A binder for this fungal pheromone, from the Sordariomycetes, faces a surface with mixed chemistry. A short helix exposes the nonpolar side chains of F48 and L49, while the neighboring stretch from N64 to R72 presents amides, charges, backbone groups and the ring of F66. Covering such a site means burying nonpolar surface while finding partners for the polar groups that lose their water.

Target sequence: MAKLFAIILATVAAISGVQAQSCPGNARLCGSEIVNDYQCVERASLIFLTPVGNEPEDCIFPTNEFGEPQARGTACCAIGRCTPSGNSAICD

Starting nanobody sequence: QVQLVESGGGLVQPGRSLRLSCAASGYDIRDFNTAWYRQAPGKQRELVASIFSDGSTGYADSVKGRFTISRDNGKNTVYLQMNSLKPEDTAVYYCNVGFGQYWGQGTQVTVSS

Predicted complex (target, then binder):
Amino acid sequence: MAKLFAIILATVAAISGVQAQSCPGNARLCGSEIVNDYQCVERASLIFLTPVGNEPEDCIFPTNEFGEPQARGTACCAIGRCTPSGNSAICD
Amino acid sequence: QVQLVESGGGLVQPGRSLRLSCAASGYDIRDFNTAWYRQAPGKQRELVASIFSDGSTGYADSVKGRFTISRDNGKNTVYLQMNSLKPEDTAVYYCNVGFGQYWGQGTQVTVSS
């Protein structure tokens, strides 16, 4: 399960790296995919990349070659209109 | 092995400044986004500031204009300069890298008259 925000490995008494997918690199992803499907970046972190007045789930975030979402090139769709399309999400 | 070590916390009077450091090892800070979070006792952790791999920065409204995030790529270290500190800035401050999985141990900041 990729949602390891708690100390799932607490049985070994150490906070180790949580099992999480990297986001696809060099992609354009809906925030909904990032938070809910890939679970590669916390929602709170996407808020800083999200233009004021928008929800991260409705925005398209470009990723660098390492899968890190970037501020440059982030664009937001209307509520509920960000549509995943492989690595090239669109506003529909 | 990714490691993040925070330092620079302490007890200070309101209006004073502190600089926090997040020394990273096991990866290059230019390749990933780095964030500072803080958590006061009994409260949820909150995002304070981020520096993105592209060099852009973001700040929570409560700290904008007072805090500055920066990085020294040669030392592989991210900094949080905290000016004009207020009692409500009292918290444990954590740095966090990219994946959301790697956290430092935290450094305590206490702002008290």
């Amino acid at each position: 399960m990729a949602k390891l925000f708690a100390i799932i490995l607490a049985t070994v008494a150490a906070i180790s790296g949580v099992q999480a997918q990297s986001c696809p690199g060099n992609a354009r992803l809906c925030g909904s995919e990032i938070v809910n499907d890939y679970q590669c970046v916390e929602r709170a972190s996407l808020i800083f990349l999200t233009p004021v007045g928008n929800e991260p789930e409705d925005c398209i975030f470009p990723t660098n070659e390492f899968g890190e979402p970037q501020a440059r090139g982030t664009a937001c769709c209307a509520i509920g209109r960000c549509t995943p399309s492989g690595n090239s999400a669109i506003c529909d | 092995q990714v490691q993040l070590v925070e330092s620079g916390g302490g007890l200070v009077q309101p209006g004073r400044s502190l600089r926090l450091s997040c020394a990273a090892s096991g990866y290059d800070i230019r390749d990933f986004n780095t964030a500072w979070y803080r958590q006061a006792p009994g409260k949820q952790r909150e995002l304070v500031a981020s520096i993105f791999s592209d060099g852009s920065t973001g700040y929570a409204d409560s700290v904008k204009g007072r805090f500055t995030i920066s990085r020294d790529n040669g030392k592989n270290t991210v900094y949080l300069q905290m000016n004009s500190l207020k009692p409500e800035d009292t918290a444990v401050y954590y740095c966090n890298v990219g994946f959301g999985q790697y956290w430092g141990q935290g450094t305590q900041v206490t702002v008290s008259s």

Residues are numbered sequentially along each chain, not by an antibody scheme. At the outset, the binder's CDR1 and the tip of CDR2 meet the polar stretch, its L47, S50 and F52 rest on the helix, and CDR3 lies near target G17 to S22. Each round makes one replacement in the best design so far, the incumbent. All structures and changes in binding described here are predicted, not measured.

## Round 1: F32H

The binder bearing F32H is predicted to engage the target more tightly than the starting design does. In CDR1, phenylalanine lies against target F66 and E68. Histidine keeps this packing and adds a hydrogen bond to E68, so a ring with a donor probably suits a spot shared by an aromatic and an acid. The pose also shifts, and binder N33 gains a hydrogen bond to target Q70. H32 is carried forward.

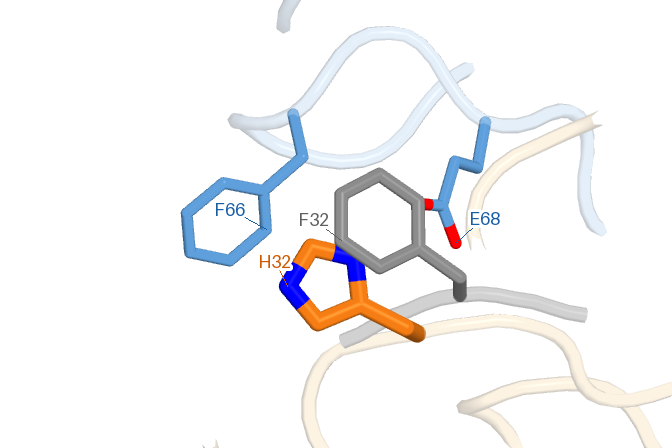
F32H beside target F66 and E68, with the old side chain in gray, the new one in orange and target residues in blue. Here and below, any dashes link polar atoms that lie close in one sampled model; the text counts only contacts that most of the models share.

## Round 2: D54R

Taken on its own, D54R appears to disfavor binding strongly in the prediction. In CDR2, the aspartate side chain hydrogen-bonds to the backbone of target A71 and R72, while its own backbone bonds to Q70. The variant cannot be placed reliably, but arginine is a poor substitute for a short acceptor and may be repelled by R72. D54 stays.

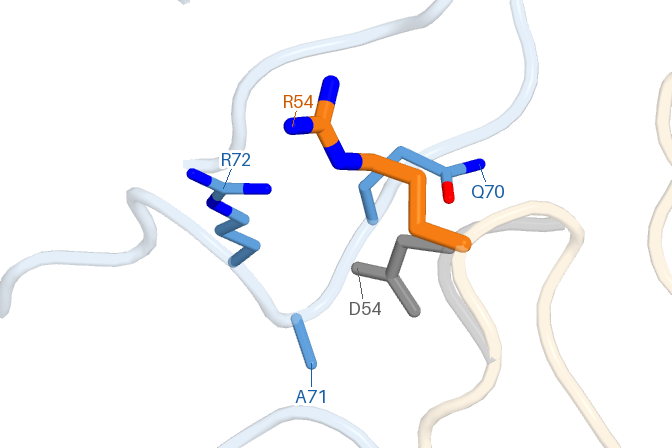
D54R near target Q70, A71 and R72, with the variant overlaid on the earlier pose.

## Round 3: F99I

Relative to the incumbent, F99I makes the modelled interaction stronger. In the current pose, this CDR3 phenylalanine rests on target V41, E68 and P69. Isoleucine keeps V41 and E68, leaves P69, and meets S22 and C40. A smaller side chain may fit this spot more easily than the ring. I99 joins the incumbent.

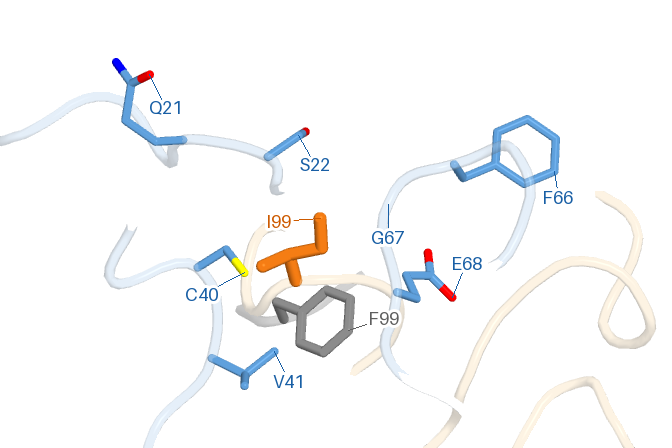
F99I among target residues including S22, C40, V41 and E68.

## Round 4: Y59G

The predicted result of Y59G is essentially unchanged binding. This CDR2 position only grazes target F48, whether it holds tyrosine or glycine, which suggests that the ring contributes little to the interface. The incumbent keeps Y59.

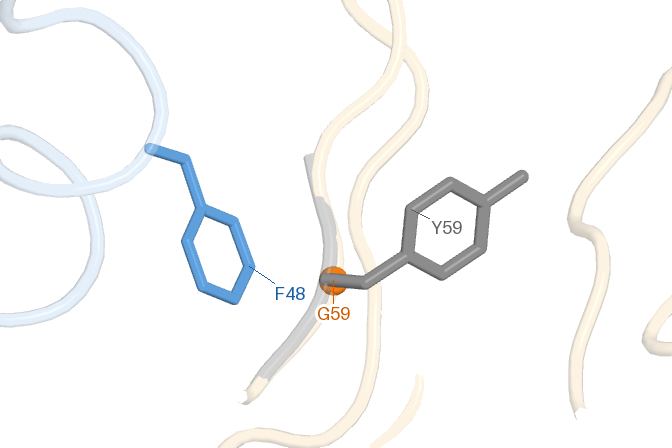
Y59G near target F48, with the old binder overlaid on the new pose.

## Round 5: S56Y

With S56Y, the binder is expected to hold the target more tightly than the incumbent does. The CDR2 serine hardly reaches target A71 and R72, whereas tyrosine lies against both L49 and A71. Its broad ring probably helps by covering nonpolar surface between the helix and the loop. Y56 is adopted.

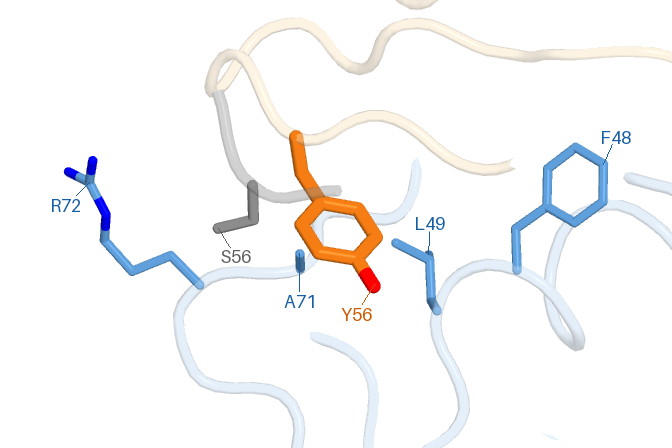
S56Y with target F48, L49, A71 and R72.

## Round 6: S53T

By itself, S53T appears to disfavor binding in the model. This CDR2 serine bridges target N64 and Q70 by hydrogen bonds and also engages Q70 through its backbone. Threonine retains only the side-chain bond to Q70. Other contacts rearrange: binder N33 loses its bond to Q70, while Y56 gains one to the backbone of target F48. The added methyl may crowd a closely fitted polar network. S53 remains.

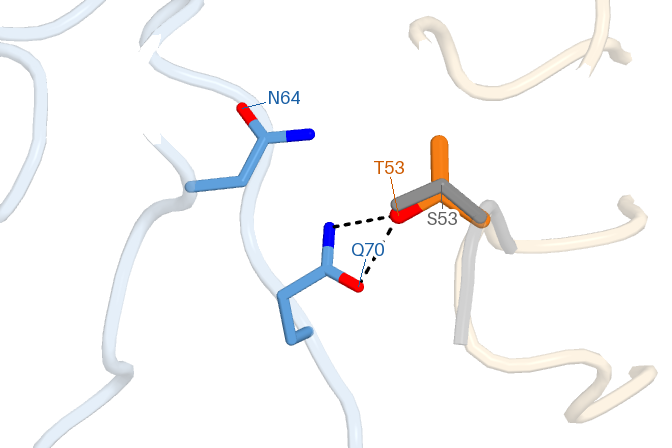
S53T with target N64 and Q70.

## Round 7: N33H

Compared with the incumbent, N33H makes the predicted interaction much weaker. The CDR1 asparagine hydrogen-bonds to target Q70 and the backbone of P69, and its own backbone bonds to E68. Histidine keeps that last link but trades the others for bonding and packing with E68. The pose shifts, costing binder D31 its bond to target N64 and D54 its bonds to Q70 and A71. A new bond from binder S50 to target S45 does not compensate. The ring seems unable to reproduce the amide's geometry, and N33 stays.

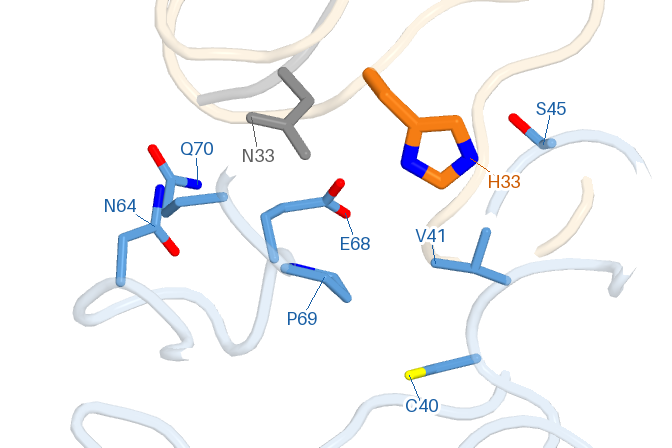
N33H among target residues including E68, P69 and Q70.

## Round 8: Y59G

The outcome of Y59G, now in a binder carrying Y56, is again little change in computed binding. Neither residue does more than brush target F48, consistent with a position on the rim of the interface. Y59 is retained.

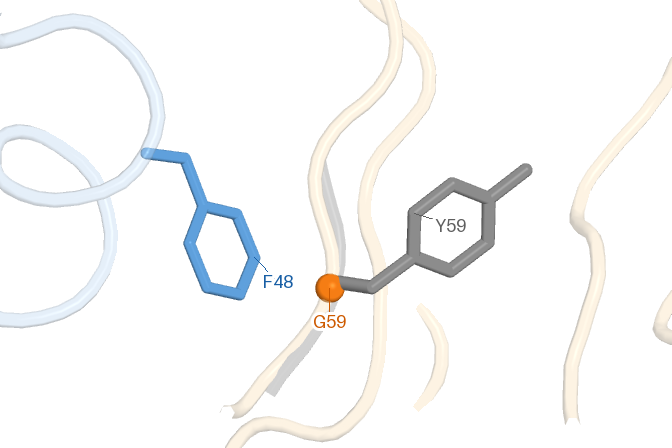
Y59G beside target F48.

## Round 9: G98S

The binder bearing G98S is predicted to engage the target about as tightly as the incumbent does. The CDR3 glycine scarcely contacts target E68. Serine hydrogen-bonds to it, and binder Q101 gains a bond to target Q19. New bonds need not bring a net gain, perhaps because they replace equally good ones to water. G98 stays.

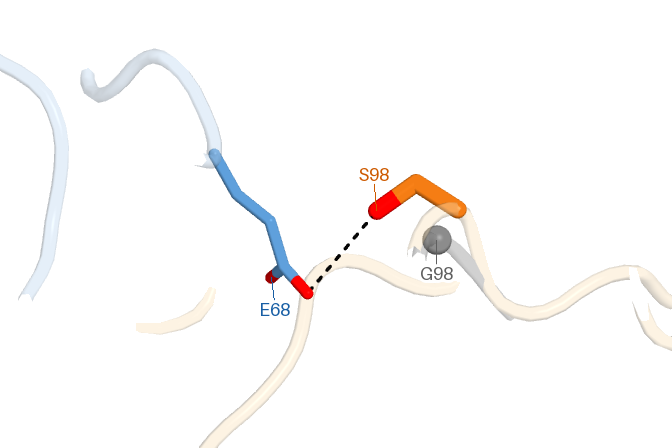
G98S beside target E68.

## Round 10: D54I

In isolation, D54I appears to disfavor binding sharply in the calculation. Isoleucine cannot hydrogen-bond to the backbone of target A71 and R72 as aspartate does, and it makes only glancing contact with Q70 and A71. The pose moves, and binder D31 and S53 lose their bonds to target N64. This suggests that D54, which is kept, also steadies its neighbors.

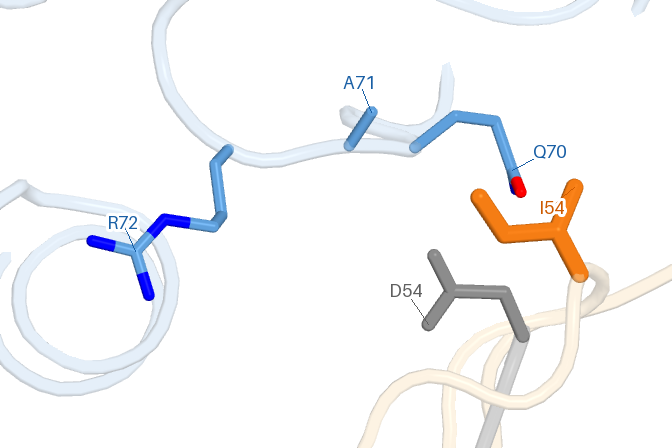
D54I with target Q70, A71 and R72.

## Round 11: S53D

Set against the incumbent, S53D makes the modelled interaction far weaker. Aspartate keeps serine's bond to target N64 but none of those to Q70. Binder D54 also loses its hold on Q70, and D31 its bond to N64. Together with threonine, this suggests that the position needs both serine's small size and its hydroxyl geometry. S53 is kept.

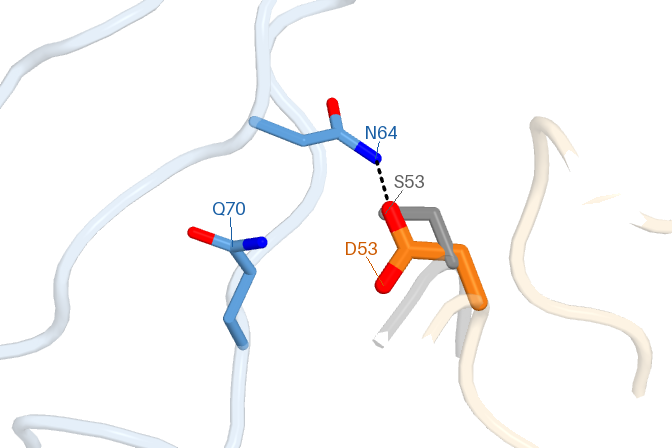
S53D with target N64 and Q70.

## Round 12: D54T

For D54T, the prediction is much poorer binding. Threonine only skims target Q70, and aspartate's hydrogen bonds to Q70, A71 and R72 disappear. Binder I99 also loses contact with target E68. Being small and polar is apparently not enough, since a hydroxyl lacks a carboxylate's reach and charge. D54 remains.

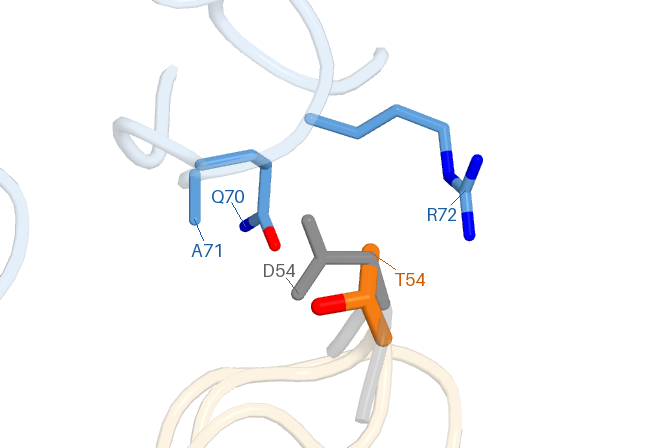
D54T with target Q70, A71 and R72.

## Round 13: I99D

Carrying I99D, the binder is expected to engage the target more tightly than the incumbent does. By now the CDR3 isoleucine rests only on target E68. Aspartate lies against V41 as well, but brings its negative charge close to that of E68, which would ordinarily be unfavorable. The contacts do not readily explain the gain, although it continues the trend toward smaller side chains here. D99 is carried forward.

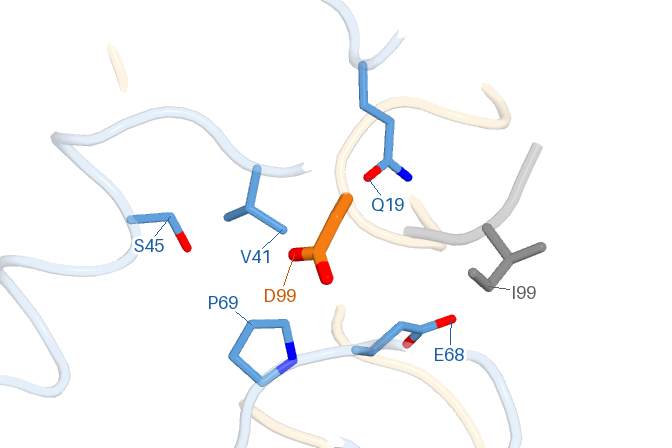
I99D among target residues including V41 and E68, with the old binder overlaid on the new pose.

## Round 14: G100I

Taken alone, G100I appears to disfavor binding severely in the prediction. This CDR3 glycine only just meets target V18 and Q19, and the variant yields no trustworthy pose. Light contact does not guarantee room for more: the loop may need glycine's backbone freedom or its lack of bulk. G100 stays.

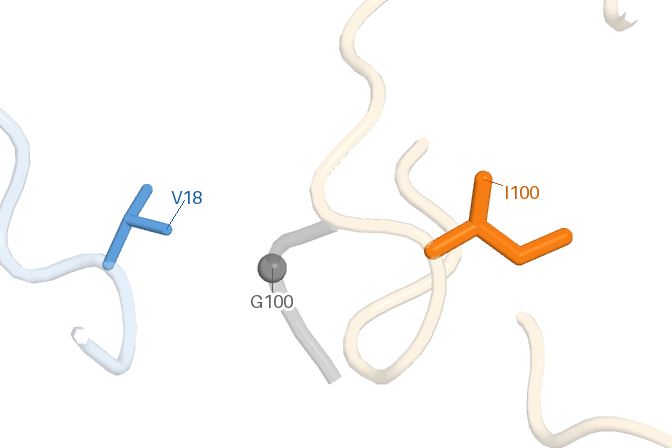
G100I near target V18, with the variant overlaid on the earlier pose.

## Round 15: Y56V

Relative to the incumbent, Y56V makes the computed interaction much weaker. Valine retains tyrosine's contact with target A71 but not with L49. Binder S53 also loses its backbone bond to target Q70, and D99 its packing against E68. Since serine also misses L49, reach probably matters more here than nonpolar character alone. Y56 is kept.

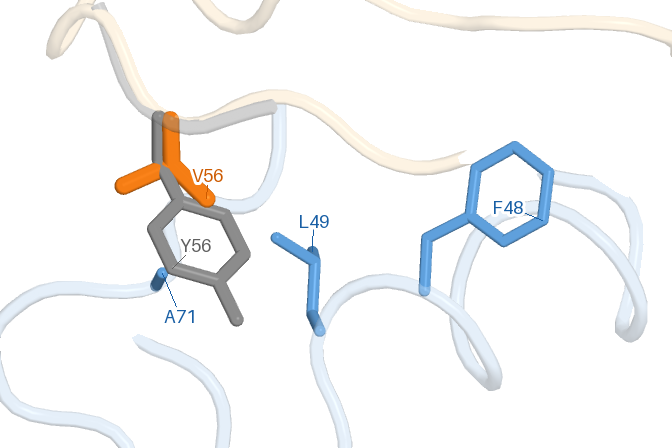
Y56V with target F48, L49 and A71.

## Round 16: D54W

The predicted effect of D54W is far poorer binding. No dependable pose emerges, so new contacts cannot be assigned. Like arginine, isoleucine and threonine, tryptophan lacks the carboxylate that meets the backbone of target A71 and R72, the likeliest common cause. D54 stays.

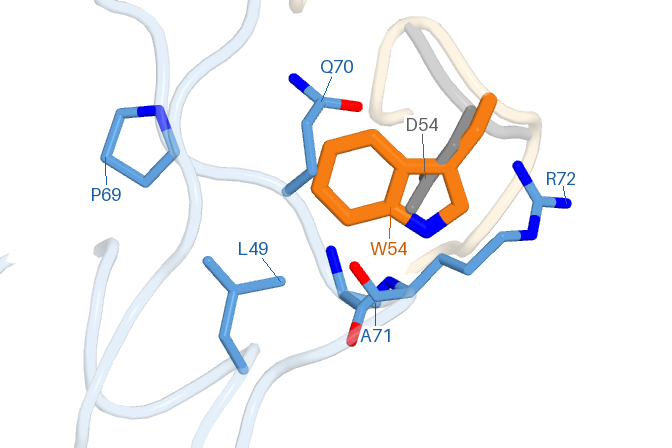
D54W near target Q70, A71 and R72, with the variant overlaid on the earlier pose.

## What the target asks of a binder

The best design carries F32H/S56Y/F99D. It is predicted to bind far better than the starting nanobody, with a confidently modelled interface.

Final sequence: QVQLVESGGGLVQPGRSLRLSCAASGYDIRDHNTAWYRQAPGKQRELVASIFSDGYTGYADSVKGRFTISRDNGKNTVYLQMNSLKPEDTAVYYCNVGDGQYWGQGTQVTVSS

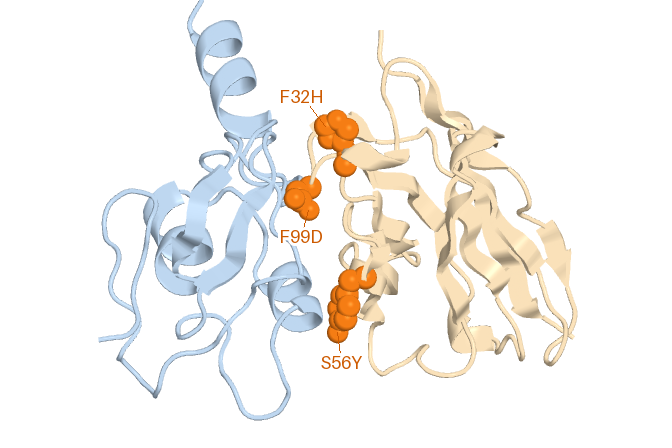
The final complex, with the target in pale blue, the binder in pale orange and the side chains that differ from the start as orange spheres.

Along the target's polar stretch, the predictions favor compact, precisely placed hydrogen-bonding groups on the binder: asparagine at 33, serine at 53 and aspartate at 54. They also favor a ring with a donor at 32, against target F66 and E68, and a long aromatic side chain at 56, spanning target L49 and A71. Binder L47, S50 and F52 cover the helix and Y37 bonds to target E42, though these positions are untested. At binder 99, smaller residues fare better, with aspartate best for unclear reasons, while the changes at 59 and 98 make little difference.

The predictions argue against enlarging binder residues 33, 53 or 100, shortening 56, or giving up the carboxylate at 54.